The target is a MoaF-like domain-containing protein from Bacteroidales.

Target sequence: MKYRNKVINRFSFLSVALLILASCTNKTETEKAEQVNSPASKNYSLEGTSISVTYPEMQAEIVYTSDSTLHWKTTLENNNVAEGDESISYKQVGDSLFFVNWIEKDGVTVSQAVDFKKKTVTVFLSTHDENSNRGQRASAFFEGKLKLNN

Starting minibinder: MSRAENEKVRVIIILDGGGEERAAIVQVPASELLSYVEEFKKKLEESGKPVELKLIVTAGGSSSRLSVTVKSPDELDRLVEAVMAFLRRRREEQ

Computed backbone of the complex, before any changes:
């Protein structure tokens, strides 16, 4: 959907500038090509979004249920399922990119880079591991492909 | 007793093989944990890939935790031994 209807009338097209100068017509800037590309576009919203993510070892379904919560569910080939509700913190760190962070009730810590244009979710996961010489933490860094759900 | 055996445990598997890390999170009934780990071990043996694997299991609280690392496929029997010891400790705590 086109949500940049609060339109910046001054497109940085050289032709448009010339047309405005030479023309008394109200040439509504013919929005050509890719309206989606403004560097400052903030058309994506995390809240209320539902995604499916295919990771190498599992499938995940995630709903960002509010501005500070999500629900997740993971599925493996043998139908084993885990799920949870989490309190999250996030920031939009790019036009289509969100950095989402949470700590689960057993101490699993998750950071996600959710990129709606690249359709990827990159994850850093950390959990307690008493045998680790890195502060008794183990971690994994992996990526999945996301699909928006309806 | 049977309630405790039907209680689900959270299983986190972290794989590091060939420079690529992967993870899975699943819940299984404690009574099925051994079977689950045996199936997973078999899949790893069949893949033939060298892999470091961490198995982390939590149940109810931090005191009910298993963490075991195997660094090669020939160590995978240690996974089964660690799970059996974990399940025995849980039963003795009842």
């Amino acid at each position: 959907m086109k949500y940049r209807n609060k339109v910046i009338n001054r497109f940085s097209f050289l032709s448009v500038a010339l047309l405005i100068l030479a023309s008394c017509t109200n040439k509504t800037e013919t929005e050509k090509a890719e309206q989606v590309n403004s560097p400052a576009s903030k058309n994506y919203s995390l809240e209320g979004t539902s995604i499916s993510v295919t990771y190498p070892e599992m499938q995940a379904e995630i709903v960002y249920t509010s501005d500070s919560t999500l629900h997740w569910k993971t599925t493996l080939e043998n139908n084993n399922v885990a799920e949870g509700d989490e309190s999250i913190s996030y920031k939009q760190v790019g036009d289509s990119l969100f950095f989402v962070n949470w700590i689960e009730k057993d101490g699993v810590t998750v950071s996600q880079a959710v990129d709606f244009k690249k359709k990827t979710v990159t994850v850093f996961l950390s959990t307690h591991d008493e045998n680790s010489n890195r502060g008794q933490r183990a971690s994994a860094f992996f990526e999945g492909k996301l699909k928006l759900n309806n | 007793m049977s309630r405790a055996e039907n209680e689900k445990v959270r299983v986190i598997i972290i794989l590091d093989g060939g420079g690529e890390e992967r993870a899975a999170i699943v819940q299984v009934p404690a009574s099925e944990l051994l079977s689950y780990v045996e199936e997973f071990k078999k899949k790893l043996e069949e893949s033939g890939k060298p892999v470091e694997l961490k198995l982390i299991v939590t149940a109810g609280g931090s005191s009910s935790r298993l963490s075991v690392t195997v660094k090669s496929p020939d160590e995978l029997d240690r996974l089964v031994e660690a799970v059996m010891a974990f399940l025995r400790r849980r039963r003795e705590e009842q």

All structures and binding outcomes here come from computation, and none has been measured.

## Variant 1

What do Glu21Leu and Glu39Gln do to the starting binder, our first template? Predicted binding is reduced. Glu21, in binder strand 2, rests against target Ala140 and hydrogen bonds to the backbone of Phe141. Leucine touches both but cannot make that side-chain bond, which may explain the loss. Either residue at 39 only grazes target Asn78.

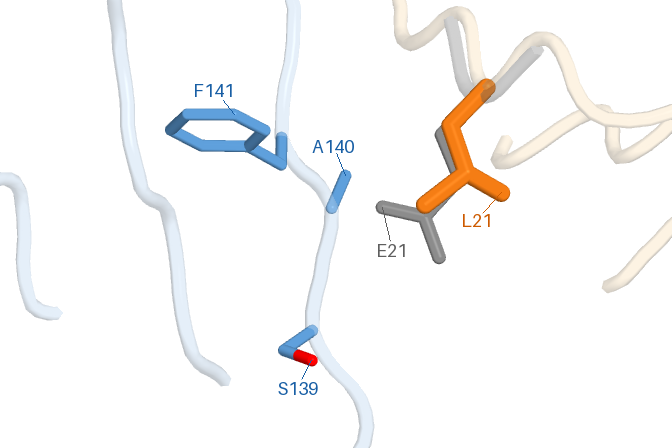
Glu21Leu beside target Ser139, Ala140 and Phe141, with the old side chain gray, the new one orange and target residues blue. Here and below, any dashes link polar atoms that lie close in one sampled model; a bond that most other predictions lack is treated as absent in the text.

## Variant 2

How do Ala23Ser and Val26Thr fare in strand 2? They bring a large predicted loss. Ser23 keeps alanine's contact with target Phe142 and bonds to the Phe141 backbone, while Thr26 leaves target Leu76 and Asn80 for Glu57. The binder moves, losing Glu21's bond to Phe141 and Arg10's salt bridge to target Asp106. The new polar contacts apparently do not compensate.

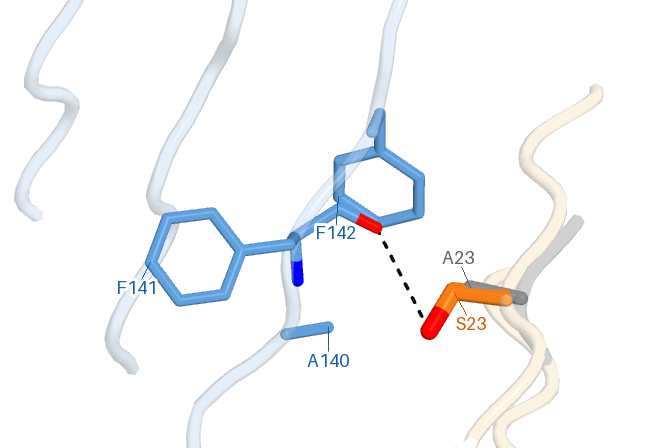
Ala23Ser near target Ala140, Phe141 and Phe142, with the old binder overlaid on the new pose.

## Variant 3

What follows from Ala24Glu with Ile56Val? This variant scores far below the template. Ala24 lies lightly against target Glu57, Met58 and Leu76, whereas glutamate finds no stable partner, perhaps repelled by Glu57. In strand 3, Val56 still brushes target Thr127 and His128 but no longer reaches Asp129 or Ala138. The binder resettles without Ile25's backbone bond to target Thr74.

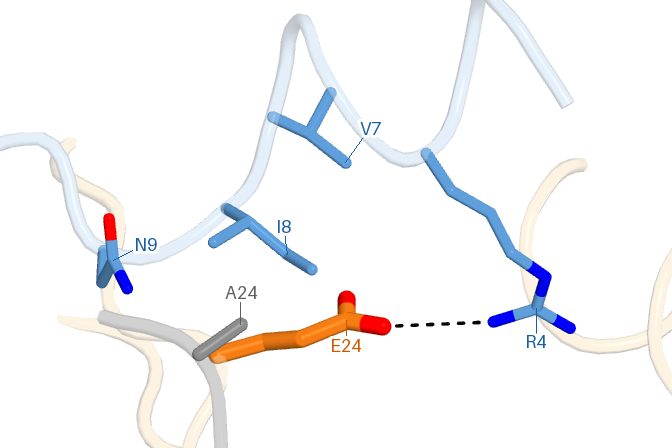
Ala24Glu with target Arg4, Val7, Ile8 and Asn9, the old binder overlaid on the new pose.

## Variant 4

And Arg10Met with Leu15Arg, both in strand 1? The pair is predicted to be strongly deleterious, and no reliable binding arrangement emerges. In the template, Arg10 forms salt bridges with target Glu104 and Asp106, and Leu15 leans on target Glu57. Methionine cannot pair with those acids, a plausible cause, though the bulkier, charged Arg15 may contribute.

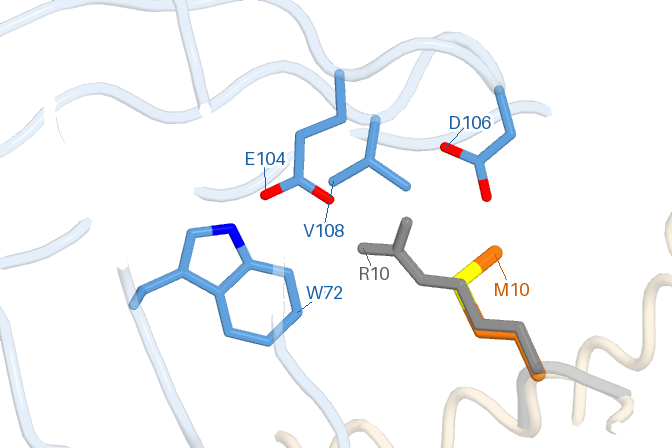
Arg10Met placed on the template's pose, near target Trp72, Glu104, Asp106 and Val108.

## Variant 5

What happens when Glu21Leu accompanies Arg22Gln? The result is a predicted loss. Binder Arg22 lies against target Pro56 and Glu57 and forms a salt bridge with the latter, while neutral glutamine holds no lasting contact. Leu21 again lacks the bond to target Phe141, and the binder shifts. Both missing polar links probably matter.

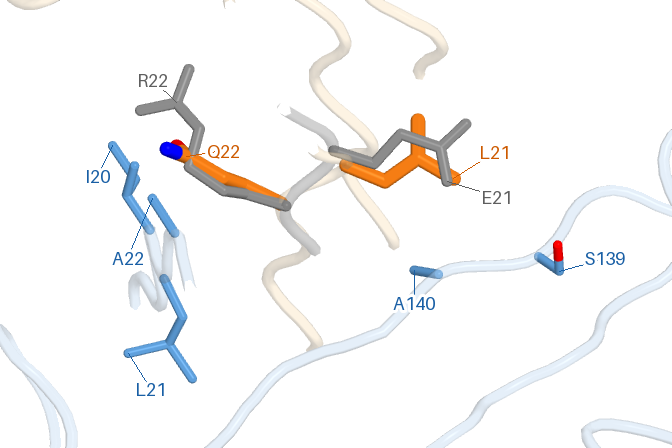
Glu21Leu and Arg22Gln with target Ile20, Leu21, Ala22, Ser139 and Ala140, the old binder overlaid on the new pose.

## Variant 6

How do Glu21Gln and Arg22Ile compare? They score below the template. Gln21 preserves the contact with target Ala140 and the bond to Phe141, so that bond needs no charge. Ile22 gives up target Pro56 and Glu57 and meets target Ile20 in an altered pose. This points toward the lost salt bridge, without isolating it.

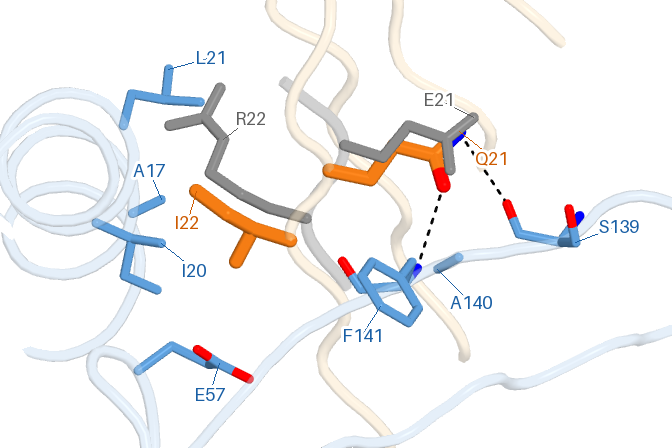
Arg22Ile and Glu21Gln with target residues including Ile20, Glu57 and Phe141, the old binder overlaid on the new pose.

## Variant 7

What about two aromatics, Ile12Trp and Arg22Tyr? Predicted binding is sharply reduced, and the model cannot place the binder with confidence. Binder Ile12 sits against target Thr127, where tryptophan may be too large. Tyrosine also removes the positive charge that paired with target Glu57.

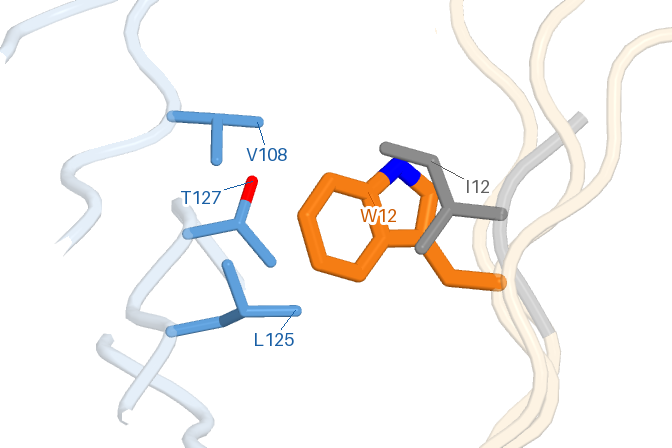
Ile12Trp near target Val108, Leu125 and Thr127.

## Variant 8

What do Val26Ala and Glu93Gln bring? They give a predicted gain, and this variant becomes the template. Val26 presses against target Leu76 and Asn80, while alanine only skims these and Ala82. Position 93, in helix 2, has no persistent target contact either way. A smaller side chain may ease the fit of strand 2, but the contacts alone do not explain the gain.

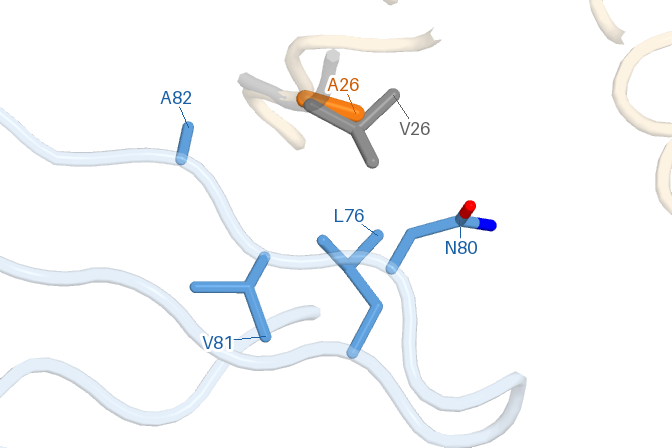
Val26Ala beside target Leu76, Asn80, Val81 and Ala82.

## Variant 9

How does the new template respond to Leu15Asn and Ala23Met? A large predicted loss follows. Asn15 drops leucine's contact with target Glu57. Met23 reaches beyond target Phe142 to Leu125 and Ala140, but the backbone bonds from binder Ile25 to target Thr74 and binder Ser67 to target Asn131 disappear. The longer side chain may be prying the partners apart.

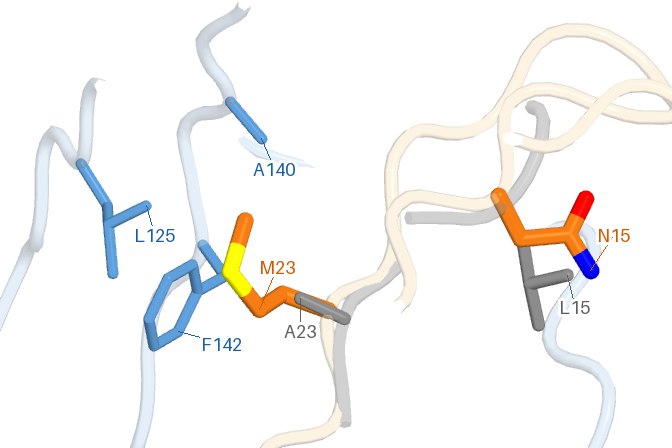
Ala23Met and Leu15Asn with target Leu125, Ala140 and Phe142, the old binder overlaid on the new pose.

## Variant 10

What is the effect of Ile14Leu with Phe40Val? Predicted binding is improved, and both mutations join the template. In strand 1, Ile14 touches target Ser139 and Ala140, whereas leucine touches Ala138 and Ser139. Position 40, in helix 1, makes no regular target contact as either residue.

The binder reseats. Its Gln27 gains a backbone bond to target Asn80, while its Ile12 leaves Thr127 and its Ile25 leaves Thr74 and Leu125. Either mutation could drive this, Val40 perhaps by changing the binder's internal packing.

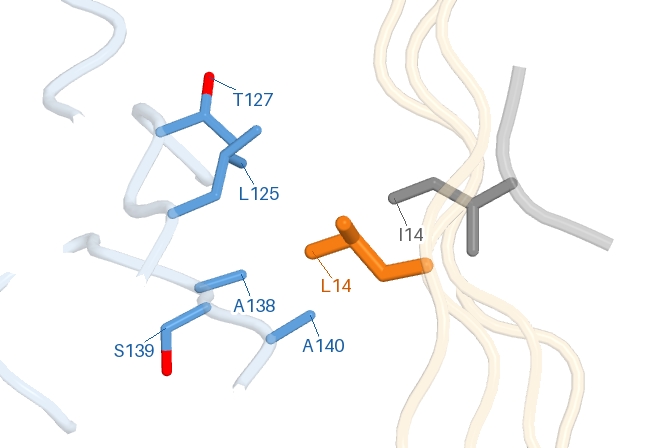
Ile14Leu among target Leu125, Thr127, Ala138, Ser139 and Ala140.

## Variant 11

Where do Lys54His and Ser64Asp lead? The variant scores below the template. Lys54, in strand 3, forms a salt bridge with target Asp129 and contacts Ala138. Histidine, shorter and mostly neutral, keeps Ala138 but offers Asp129 only a hydrogen bond, a likely cost. The binder shifts, and neither residue at 64 holds on to the target.

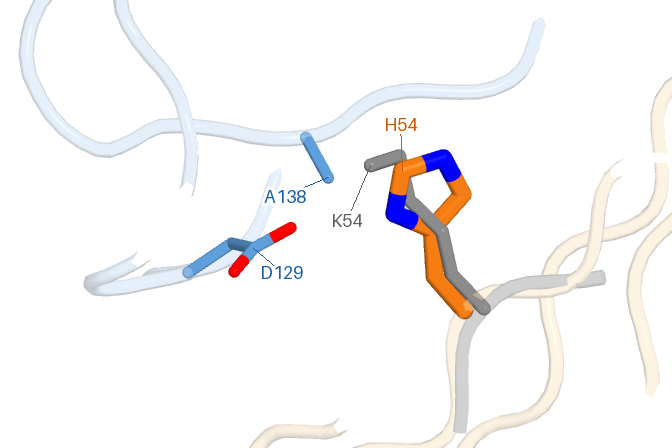
Lys54His beside target Asp129 and Ala138.

## Variant 12

What comes of Gly19Pro and Lys43Arg? They are predicted to be highly deleterious. Lys43, in helix 1, pairs with target Glu77, but arginine loses that link despite sharing the charge. Position 19 stays off the target, though proline may distort its loop. As the binder moves, its Gln27 loses bonds to target Asn80 and Glu83.

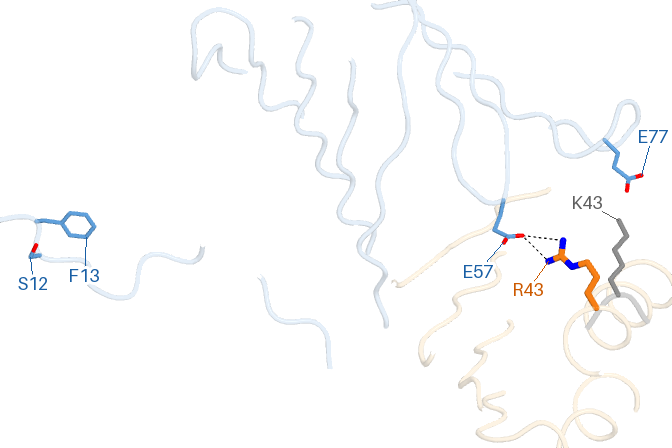
Lys43Arg with target Ser12, Phe13, Glu57 and Glu77.

## Variant 13

What if Lys54His comes with Gly17Glu? Predicted binding falls steeply, leaving no dependable model of the complex. Histidine again replaces the lysine that pairs with target Asp129. Gly17, in strand 1, has no stable target contact, so any further harm from glutamate might come through the binder's own shape or charge.

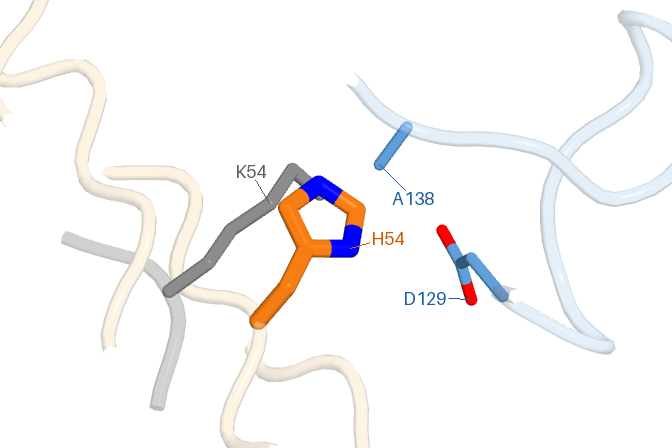
Lys54His near target Asp129 and Ala138.

## Variant 14

How do Arg22Lys and Arg65Gln perform? Predicted binding is reduced. Lys22 retains arginine's contacts with target Pro56 and Glu57, including the salt bridge. In strand 4, Arg65 bonds to the backbone of target Asp106 and lies against His128, whereas glutamine bonds to the His128 and Glu130 backbones. The binder shifts and its Gln27 loses its bonds to target Asn80 and Glu83. Position 65 seems the likelier cause.

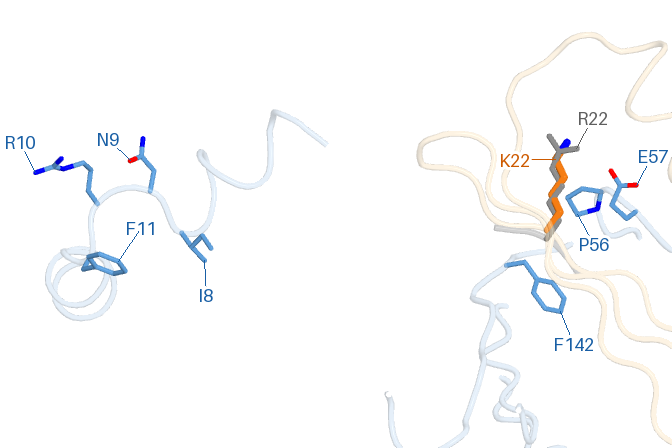
Arg22Lys with target residues including Pro56, Glu57 and Phe142.

## Variant 15

What results from Leu14His and Glu20Trp? The pair scores far below the template, and the binder's placement becomes uncertain. Histidine puts a polar ring where leucine fits against target Ala138 and Ser139. Tryptophan adds bulk at a strand 2 position that had no lasting target contact. Either could be disruptive.

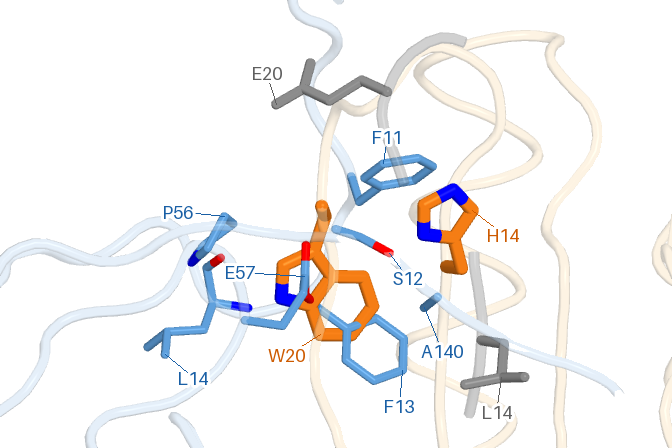
Leu14His and Glu20Trp placed on the template's pose, with target residues including Pro56, Glu57 and Ala140.

## Variant 16

And Arg10Lys together with Lys54His? The predicted loss is large. Lys10 keeps the salt bridges to target Glu104 and Asp106, but His54 merely brushes target Asp129 and Ala138 in a shifted pose. Every variant carrying His54 scores below its template, which suggests lysine matters there, although histidine never appears alone.

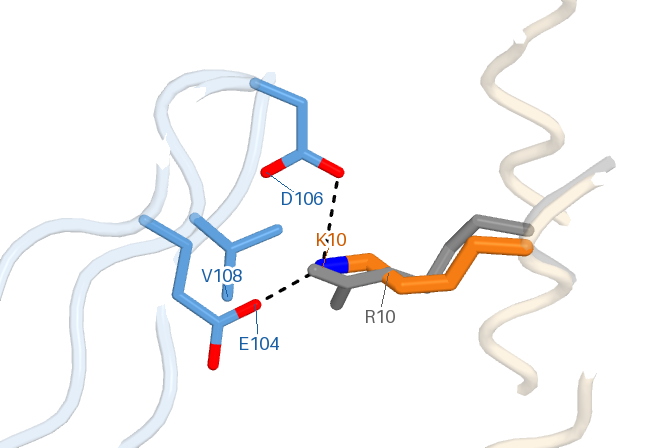
Arg10Lys beside target Glu104, Asp106 and Val108.

## Variant 17

What do Ala26Val and Gln27Arg do? Predicted binding is greatly reduced, with no trustworthy placement of the binder. Gln27 makes a backbone bond to target Asn80, rests on Ala82 and bonds to the Glu83 backbone, a fit that longer arginine may not reproduce. Valine, tolerated in the starting design, restores bulk near target Leu76 and might crowd the reseated strand.

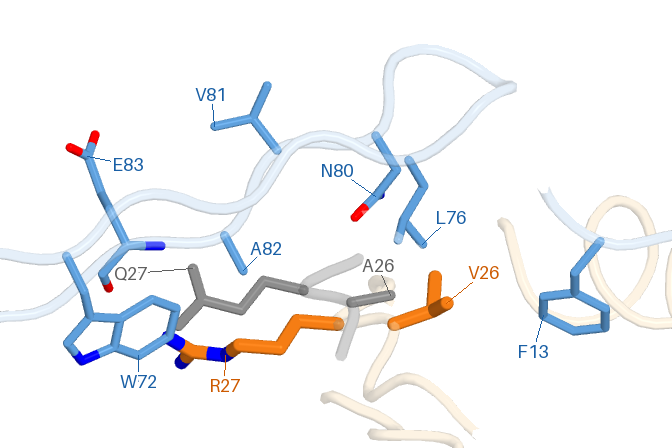
Gln27Arg and Ala26Val placed on the template's pose, with target residues including Leu76, Asn80, Ala82 and Glu83.

## What this target wants

The best design is variant 10, which carries Ile14Leu, Val26Ala, Phe40Val and Glu93Gln. It scores far above the start, and its interface is predicted with confidence.

Final sequence: MSRAENEKVRVIILLDGGGEERAAIAQVPASELLSYVEEVKKKLEESGKPVELKLIVTAGGSSSRLSVTVKSPDELDRLVEAVMAFLRRRREQQ

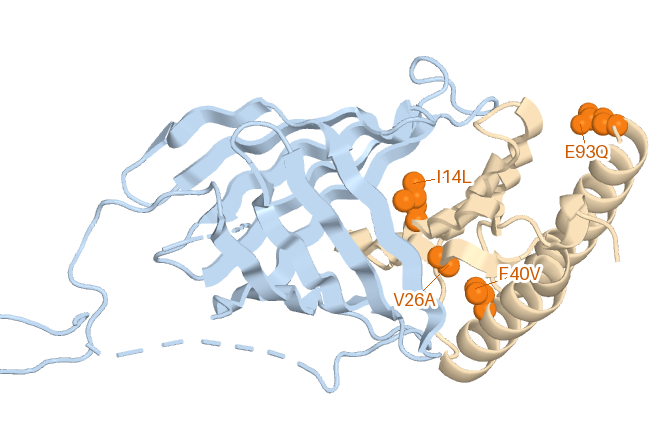
The final complex, with the target pale blue, the binder pale orange and side chains that differ from the start as orange spheres.

The predictions favor positive binder side chains facing the target's acids: Arg10 at Glu104 and Asp106, Arg22 at Glu57, Lys43 at Glu77 and Lys54 at Asp129. Lysine preserves the salt bridges at 10 and 22, but only in variants that score lower overall.

They also favor hydrogen bonds to the target's backbone, from Glu21 to Phe141, Gln27 to Asn80 and Glu83, Arg65 to Asp106 and Ser67 to Asn131. Modest nonpolar binder residues fill the spaces between, with Leu14 at target Ala138 and Ser139, Leu15 at Glu57, Ala23 at Phe142, Ile25 at Met58 and a small Ala26 near Leu76.

The predictions argue against removing those charges or the hydrogen bonding at 21, placing large rings at 12 or 14, enlarging 23, putting an acid at 24, or altering the glycines at 17 and 19. Because the mutations all come in pairs, each single-position preference remains an inference.